# Changing an antibody against a DUF370 protein

The target is a DUF370 domain-containing protein from Chloroflexota.

Target sequence: MDQLWLGYDGLTVRYADVAVILHYHPSLDARIIRAYGRVPTNVRTIVVTGEGVYLPSSWSIDHLRQRLRYWRGARA

Starting antibody Fv, numbered sequentially along each chain: VH: EVQLQQSGAELVRPGALVKLSCKASGFSLTDDTVHWVKQRPEQGLEWIGWIDPHAGFAIYDPRFRGKASITADTSSNTAYLQLSSLTSEDAAVYYCATGSFTRPYSPRYWGQGTTLTVSA VL: DIQMTQSPSSLFASLGGKVTITCKASQDKDIKVAWFQHKPGKGPRLLIHYDSTLAPGIPSRFSGSGSGRDYSFSISNLEPEDIATYYCLQSRPPYTFGGGTKLEIK

The predicted pose of the binder on its target:
């Protein structure tokens, strides 16, 4: 399974496409709105893809980092 | 109205470090990304990486990790490209570009380029 | 990584004529392609993005098309100002350019 669920209905991203994970901050709302259409409730992190898409996630940054480490380790 | 003004030509020695600048006018670096591109005659154009100055991160092509460092100073509205451990392979014209926030692979506004020469 | 093979590497054409330049991707990975014009001493100029959309201020004699692995760029009604090198650029990181096409007009 090569998809990471971001905690909102229908919102996934390929693990290979994840470039940066950021703590959520309201000053980045415009970036989220451009990609997702709105700032959803309980957003905790922003997942940035290599193409420059800023996706919201309800998961903590530590949770998402752990999922990426597991995925990278399974491929090694 | 949007303009990117790059720093002047550089002549440096092998093993040295250089920092190239790209000053923006007509927009704020908090509103867009800045990209850096290398041009050598035999290699064409190569994408180095880009920075989101407000969000505070940079993304690099794997071939330039350890070679290039992209930073920005939003208070002076200037982005920077630092190149380390210079060799003849780094001699090139370097461009900065912006206007890509909605289409990261197709920036609209480009600087005039900075020529880097590496000689003994 | 996706390599973009751009053809031809150089091209001679007549004023008022039409030329077509191609880029072929090494893999079909749902990419988008942009096309740039580059003249010595200046920064590249964006002509086409999202395969076929004209950039602001670019005349309609420039066009782009393609999908999958095969992408084309055309200039019709060639003018002296069109003498330049043209590059494709693909959207899937790491971003990669085609090798360029030098256009000369006789």
């Amino acid at each position: 399974m090569d998809q990471l669920w971001l905690g909102y209905d229908g919102l996934t991203v390929r693990y290979a496409d994840v470039a940066v994970i950021l703590h959520y901050h309201p000053s980045l709302d415009a970036r989220i709105i451009r990609a997702y259409g709105r700032v959803p409730t309980n957003v905790r992190t922003i997942v940035v893809t290599g193409e420059g898409v800023y996706l919201p996630s309800s998961w903590s940054i530590d949770h998402l980092r752990q999922r990426l480490r597991y995925w990278r380790g399974a491929r090694a | 109205e949007v303009q990117l003004q790059q720093s002047g030509a550089e002549l440096v020695r092998p093993g040295a470090l250089v920092k190239l600048s790209c000053k923006a006018s007509g927009f704020s670096l908090t509103d867009d990304t800045v990209h850096w591109v290398k041009q050598r005659p035999e290699q064409g154009l190569e994408w180095i990486g880009w920075i989101d100055p407000h969000a505070g991160f940079a993304i690099y092509d794997p071939r330039f990790r350890g070679k290039a460092s992209i930073t920005a100073d939003t208070s002076s509205n200037t982005a920077y490209l630092q190149l380390s451990s210079l060799t003849s392979e780094d001699a090139a014209v370097y461009y900065c570009a912006t206007g890509s926030f909605t289409r990261p692979y197709s920036p609209r506004y480009w600087g005039q380029g900075t020529t880097l020469t590496v000689s003994a | 990584d996706i390599q973009m093979t751009q053809s031809p590497s150089s091209l001679f054409a007549s004023l008022g004529g039409k030329v077509t330049i191609t880029c072929k991707a090494s893999q079909d990975k749902d990419i988008k392609v942009a096309w740039f014009q580059h003249k010595p001493g200046k920064g590249p100029r964006l002509l086409i993005h999202y395969d076929s959309t004209l950039a602001p201020g670019i005349p309609s004699r420039f066009s782009g098309s393609g999908s999958g692995r095969d992408y084309s760029f055309s200039i019709s009604n060639l003018e002296p100002e069109d003498i330049a090198t043209y590059y494709c650029l693909q959207s899937r990181p790491p971003y990669t350019f085609g090798g360029g096409t030098k256009l000369e007009i006789k």

All structures and binding outcomes here are computational estimates, and none has been measured.

## The heavy-chain loops and light-chain CDR3

What happens on changing heavy-chain phenylalanine 101 to leucine?

Predicted binding stays about the same, so the starting design stands. In CDR3, Phe101 rests against target Arg31 and Arg34, and leucine reaches both too. An aromatic ring appears unnecessary for this contact.

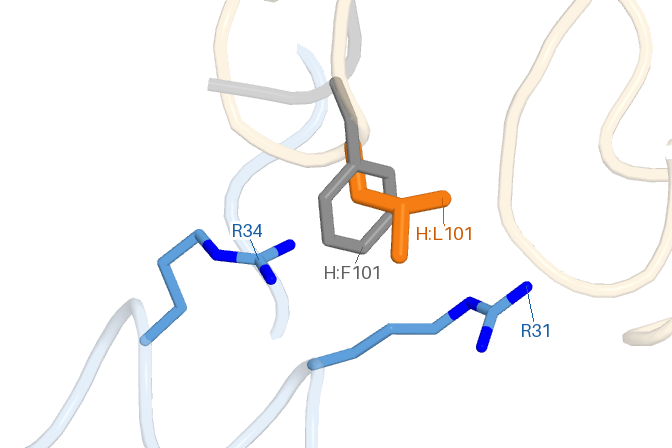
Heavy-chain phenylalanine 101 to leucine beside target Arg31 and Arg34, with the old side chain gray, the new one orange and target residues blue. Dashes in these pictures mark polar contacts in a single prediction; the text goes by what most predictions agree on, which may be fewer bonds.

How does heavy-chain isoleucine 59 to proline fare together with light-chain serine 91 to glutamate?

The calculation strongly disfavors the pair, and it is dropped. Heavy-chain Ile59 lies against target Val20, and light-chain Ser91 grazes target Glu51. The variant cannot be placed reliably. Proline might distort heavy-chain CDR2, or the new glutamate might repel Glu51.

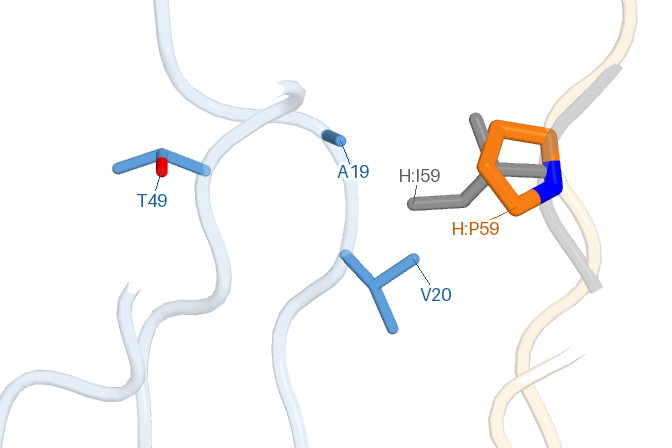
Heavy-chain isoleucine 59 to proline, overlaid on the earlier pose, with target Ala19, Val20 and Thr49.

What follows from changing heavy-chain tryptophan 50 to leucine, alanine 55 to valine and threonine 102 to proline?

The result is a far poorer predicted binder and is set aside. The original residues meet target Gly52, Leu28 and Arg34, respectively, but no dependable complex emerges for their replacements. Glycine leaves backbone exposed for a broad ring to cover, so losing tryptophan is one plausible cause.

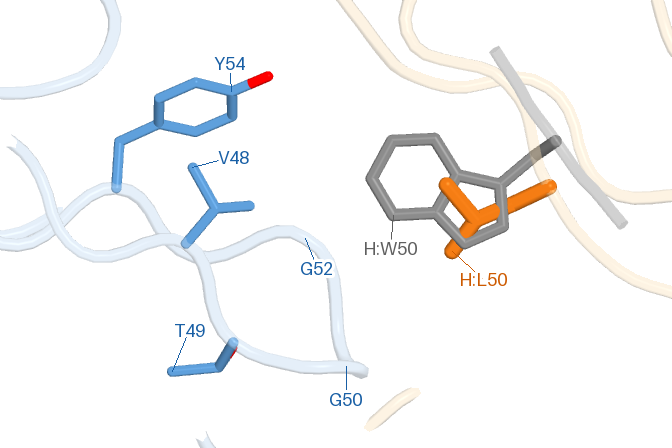
Heavy-chain tryptophan 50 to leucine near target Gly50, Gly52 and Tyr54.

What about light-chain serine 91 to phenylalanine with proline 93 to serine?

This pair is favored by the calculation and gives the best design so far. Phe91 only brushes target Glu51, as serine does. Ser93 keeps proline's contact with target Gly50 but loses its packing against Glu51. These contacts do not explain the gain, and neither change can be credited alone.

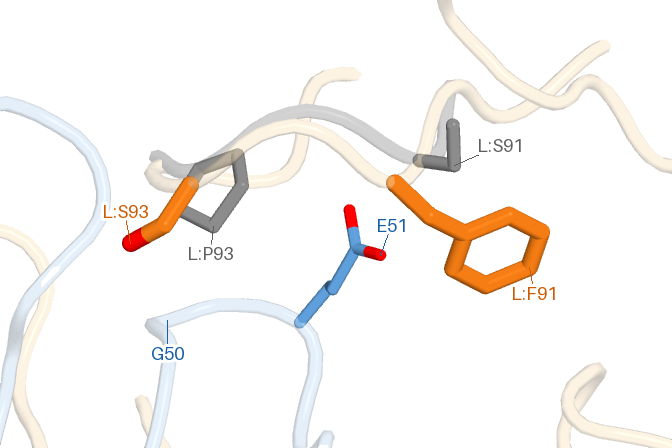
Light-chain proline 93 to serine and serine 91 to phenylalanine, with target Gly50 and Glu51.

With that pair in place, what does heavy-chain tyrosine 105 to leucine do?

It is expected to make little difference and is not kept. Tyr105 in CDR3 leans on target Val53, whereas leucine leans on target Glu51, apparently an even trade.

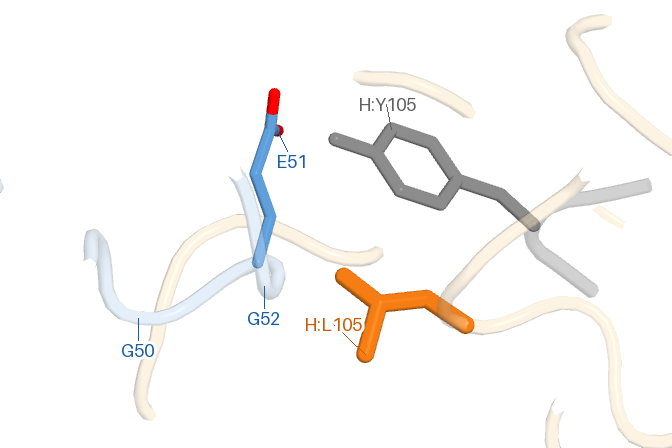
Heavy-chain tyrosine 105 to leucine, with the old binder overlaid on the new pose near target Gly50, Glu51 and Gly52.

How do heavy-chain tryptophan 50 to asparagine and light-chain arginine 92 to serine fare together?

They are expected to hurt badly, and both are discarded. In the best design so far, Trp50 covers target Gly52 and hydrogen-bonds to the backbone of target Gly50. Arg92 forms a salt bridge with target Asp17, though it also sits near the like charge of target Arg14. The variant's placement is uncertain, but its short polar side chains probably replace neither the ring's surface nor the salt bridge.

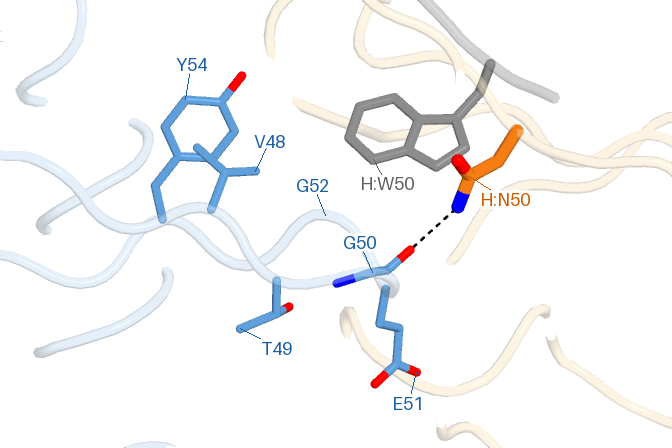
Heavy-chain tryptophan 50 to asparagine beside target Gly50, Glu51 and Gly52.

## The target's arginine-bearing helix and Glu51 loop

What comes of heavy-chain threonine 30 to leucine, phenylalanine 101 to tyrosine and arginine 103 to asparagine?

This round is strongly disfavored and is not carried forward. Position 30 keeps its backbone hydrogen bond to target Arg31, and position 103 still skims target Arg34. Tyr101 retains phenylalanine's contacts with target Arg31, Arg34 and Tyr54, adding packing against Arg34 and a hydrogen bond to the backbone of target Gly52. Heavy-chain His54 also reaches target Leu28. The contacts leave the loss unexplained: a busier interface need not be a better one.

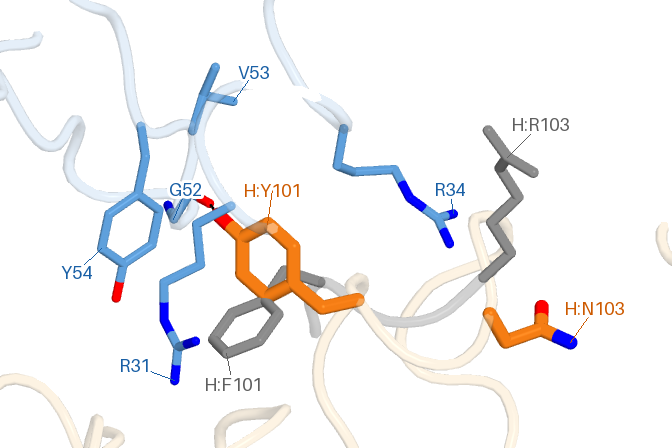
Heavy-chain phenylalanine 101 to tyrosine and arginine 103 to asparagine, with target Arg31, Arg34, Gly52 and Tyr54.

What does heavy-chain tyrosine 105 to threonine do?

It makes a better predicted binder, which becomes the best design so far. Tyrosine's packing against target Val53 gives way to a hydrogen bond between the backbones of Thr105 and target Glu51. Heavy-chain Ile59 now reaches target Gly50, and heavy-chain Arg103 settles against target Ala35 and bonds to its backbone. Light-chain Tyr95, however, loses its bond to the Glu51 backbone. Since leucine brings no gain here, threonine's smaller, beta-branched shape may be what lets the loop seat differently.

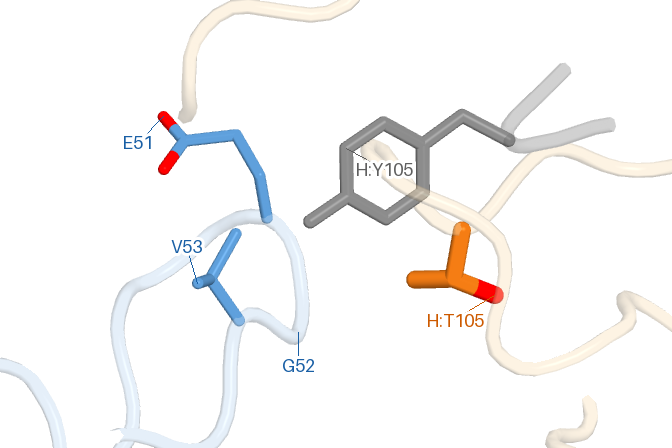
Heavy-chain tyrosine 105 to threonine beside target Glu51, Gly52 and Val53.

How does the design respond to light-chain phenylalanine 91 to tryptophan?

Predicted binding falls sharply, so Phe91 stays. Either ring scarcely meets target Glu51, and the losses appear elsewhere: heavy-chain Ile59, Arg103 and Pro104 lose their packing against target Gly50, Val53 and Glu51, respectively. The larger ring may displace the neighboring heavy-chain loops.

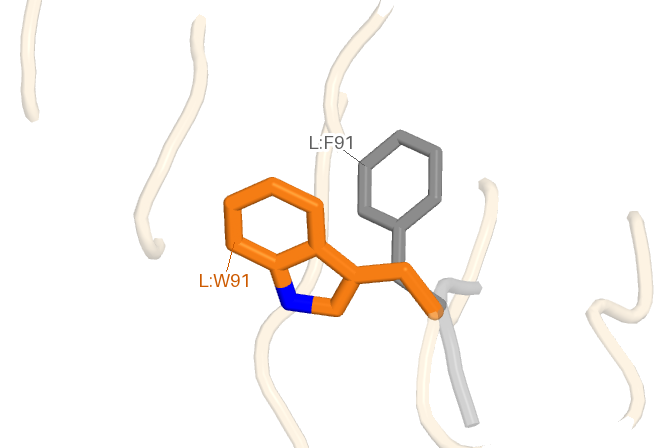
Light-chain phenylalanine 91 to tryptophan, with no target residue close enough to draw.

## The hydrophobic patch on the target's strands

What results from heavy-chain phenylalanine 57 to tyrosine and serine 100 to glutamate, plus light-chain phenylalanine 91 to alanine?

The calculation heavily disfavors the set, and none of it is kept. Phe57 in CDR2 nestles among target Val20, Leu22, Val48 and Tyr54, while Ser100 has no lasting contact and Phe91 only a glancing one. No trustworthy arrangement is found for the variant. Burying a hydroxyl in that greasy patch could be costly, though the other changes may contribute.

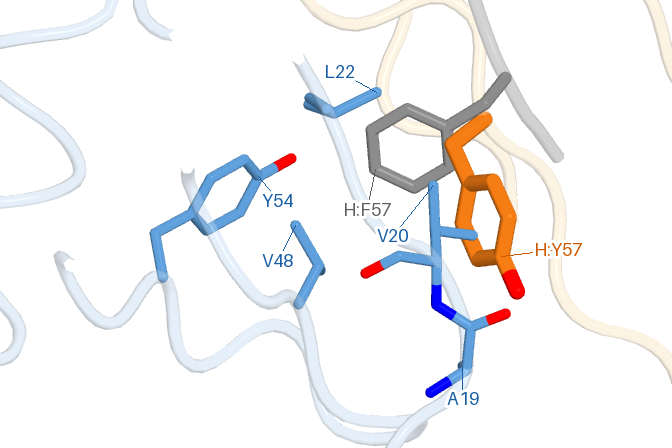
Heavy-chain phenylalanine 57 to tyrosine, overlaid on the earlier pose, with target Val20, Leu22, Val48 and Tyr54.

And heavy-chain isoleucine 59 to lysine with phenylalanine 101 to leucine?

This is a much poorer predicted binder and is dropped. Ile59 contacts target Ala19, Val20 and Gly50, and Phe101 contacts target Arg31 and Tyr54; the new contacts cannot be assigned. Leu101 alone is neutral in the starting design, so suspicion falls on lysine, which brings a charge to a nonpolar surface.

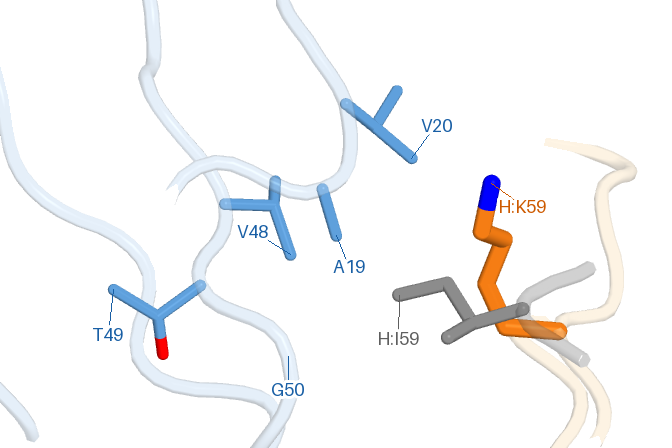
Heavy-chain isoleucine 59 to lysine near target Ala19, Val20 and Gly50.

What if heavy-chain CDR2 takes aspartate 52 to asparagine, alanine 55 to isoleucine and phenylalanine 57 to alanine?

These changes are expected to hurt greatly and are left behind. Asp52 makes a salt bridge with target Arg31 and a hydrogen bond to target Tyr54, Ala55 touches target Leu28, and Phe57 fills the hydrophobic patch. The variant has no convincing fit. Lost charge, crowding at Leu28 and an emptied patch are all possible reasons.

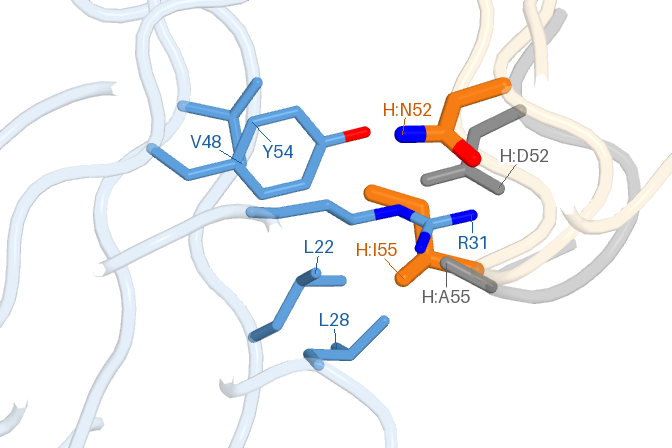
Heavy-chain alanine 55 to isoleucine and aspartate 52 to asparagine, overlaid on the earlier pose, with target Leu28, Arg31 and Tyr54.

## The target loops around Glu51 and Ser27

What is the effect of light-chain tyrosine 95 to histidine?

It is disfavored by the calculation, so Tyr95 remains. Tyrosine lightly touches target Gly50 and Glu51, while histidine holds no persistent contact. Heavy-chain Thr105 and light-chain Ser93 lose their backbone hydrogen bonds to Glu51, and heavy-chain Ile59 leaves Gly50. Tyrosine may therefore brace the residues that grip this loop.

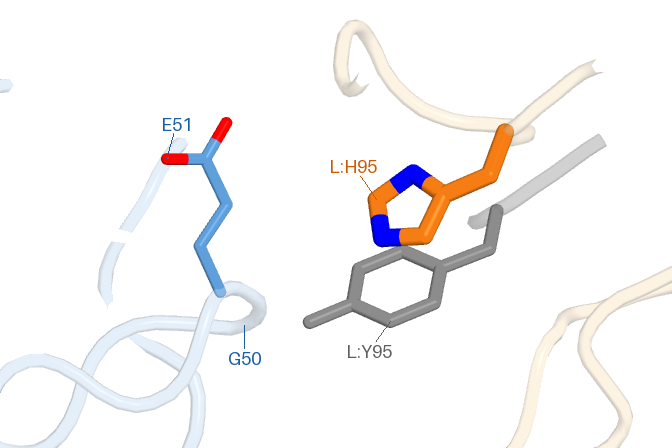
Light-chain tyrosine 95 to histidine beside target Gly50 and Glu51.

How do heavy-chain aspartate 52 to isoleucine, histidine 54 to leucine and arginine 103 to aspartate fare?

Together they give a far poorer predicted binder, and the best design so far stands. The variant's position is unresolved, but it gives up the side chains that bond to target Arg31 and Tyr54 (Asp52), Ser27 (His54) and the Ala35 backbone (Arg103). This round cannot separate those losses.

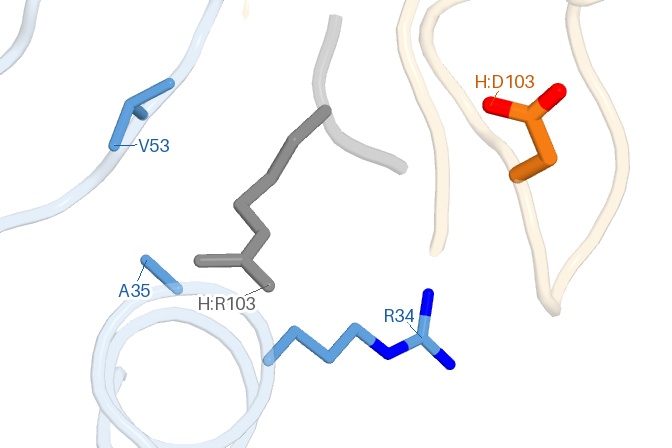
Heavy-chain arginine 103 to aspartate, overlaid on the earlier pose, with target Arg34, Ala35 and Val53.

What about heavy-chain aspartate 32 to tyrosine, histidine 54 to leucine and serine 100 to proline?

The combination is expected to help, and all of it is kept. His54 touches and hydrogen-bonds to target Ser27; leucine trades that bond for broader packing against target Ser27, Leu28 and Arg31. Positions 32 and 100 have no stable target contact before or after, but could influence loop shape, so the credit cannot be assigned. Leu54 is tolerated here, which points toward positions 52 or 103 for the previous round's loss.

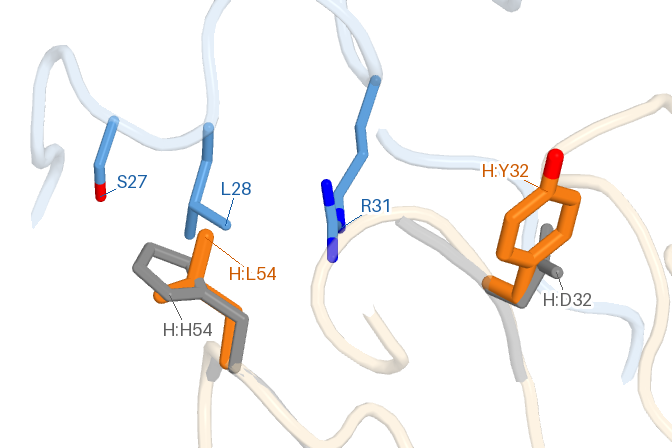
Heavy-chain histidine 54 to leucine and aspartate 32 to tyrosine, with target Ser27, Leu28 and Arg31.

## The whole interface

The best design overall carries heavy-chain Tyr32, Leu54, Pro100 and Thr105 with light-chain Phe91 and Ser93. It is a far better predicted binder than the start, and its interface is modelled with confidence.

Final sequence: VH: EVQLQQSGAELVRPGALVKLSCKASGFSLTDYTVHWVKQRPEQGLEWIGWIDPLAGFAIYDPRFRGKASITADTSSNTAYLQLSSLTSEDAAVYYCATGPFTRPTSPRYWGQGTTLTVSA VL: DIQMTQSPSSLFASLGGKVTITCKASQDKDIKVAWFQHKPGKGPRLLIHYDSTLAPGIPSRFSGSGSGRDYSFSISNLEPEDIATYYCLQFRSPYTFGGGTKLEIK

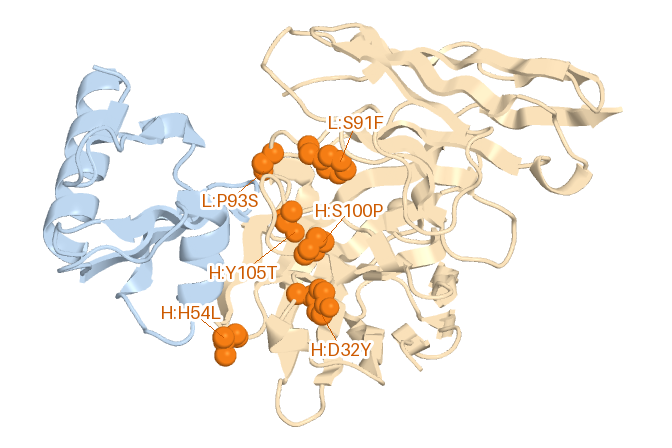
The final complex, with the target pale blue, the binder pale orange and side chains that differ from the start as orange spheres.

The predictions favor a binder that covers the target's strands with nonpolar side chains, here heavy-chain Phe57 and Ile59, and lays heavy-chain Trp50 over target Gly52. Favored designs also pair heavy-chain Asp52 with target Arg31 and light-chain Arg92 with target Asp17, and retain heavy-chain Arg103. Support for these positions comes from contacts and combined changes, so their individual importance is inferred.

Single changes give firmer guidance. Around target Glu51, the calculation prefers threonine at heavy-chain 105, tyrosine over histidine at light-chain 95, and phenylalanine over the bulkier tryptophan at light-chain 91. Heavy-chain 101 accepts phenylalanine or leucine, at least in the starting design. The predictions argue against adding polarity to the hydrophobic patch, removing the salt bridges, or treating a residue as free to change because it makes little direct contact.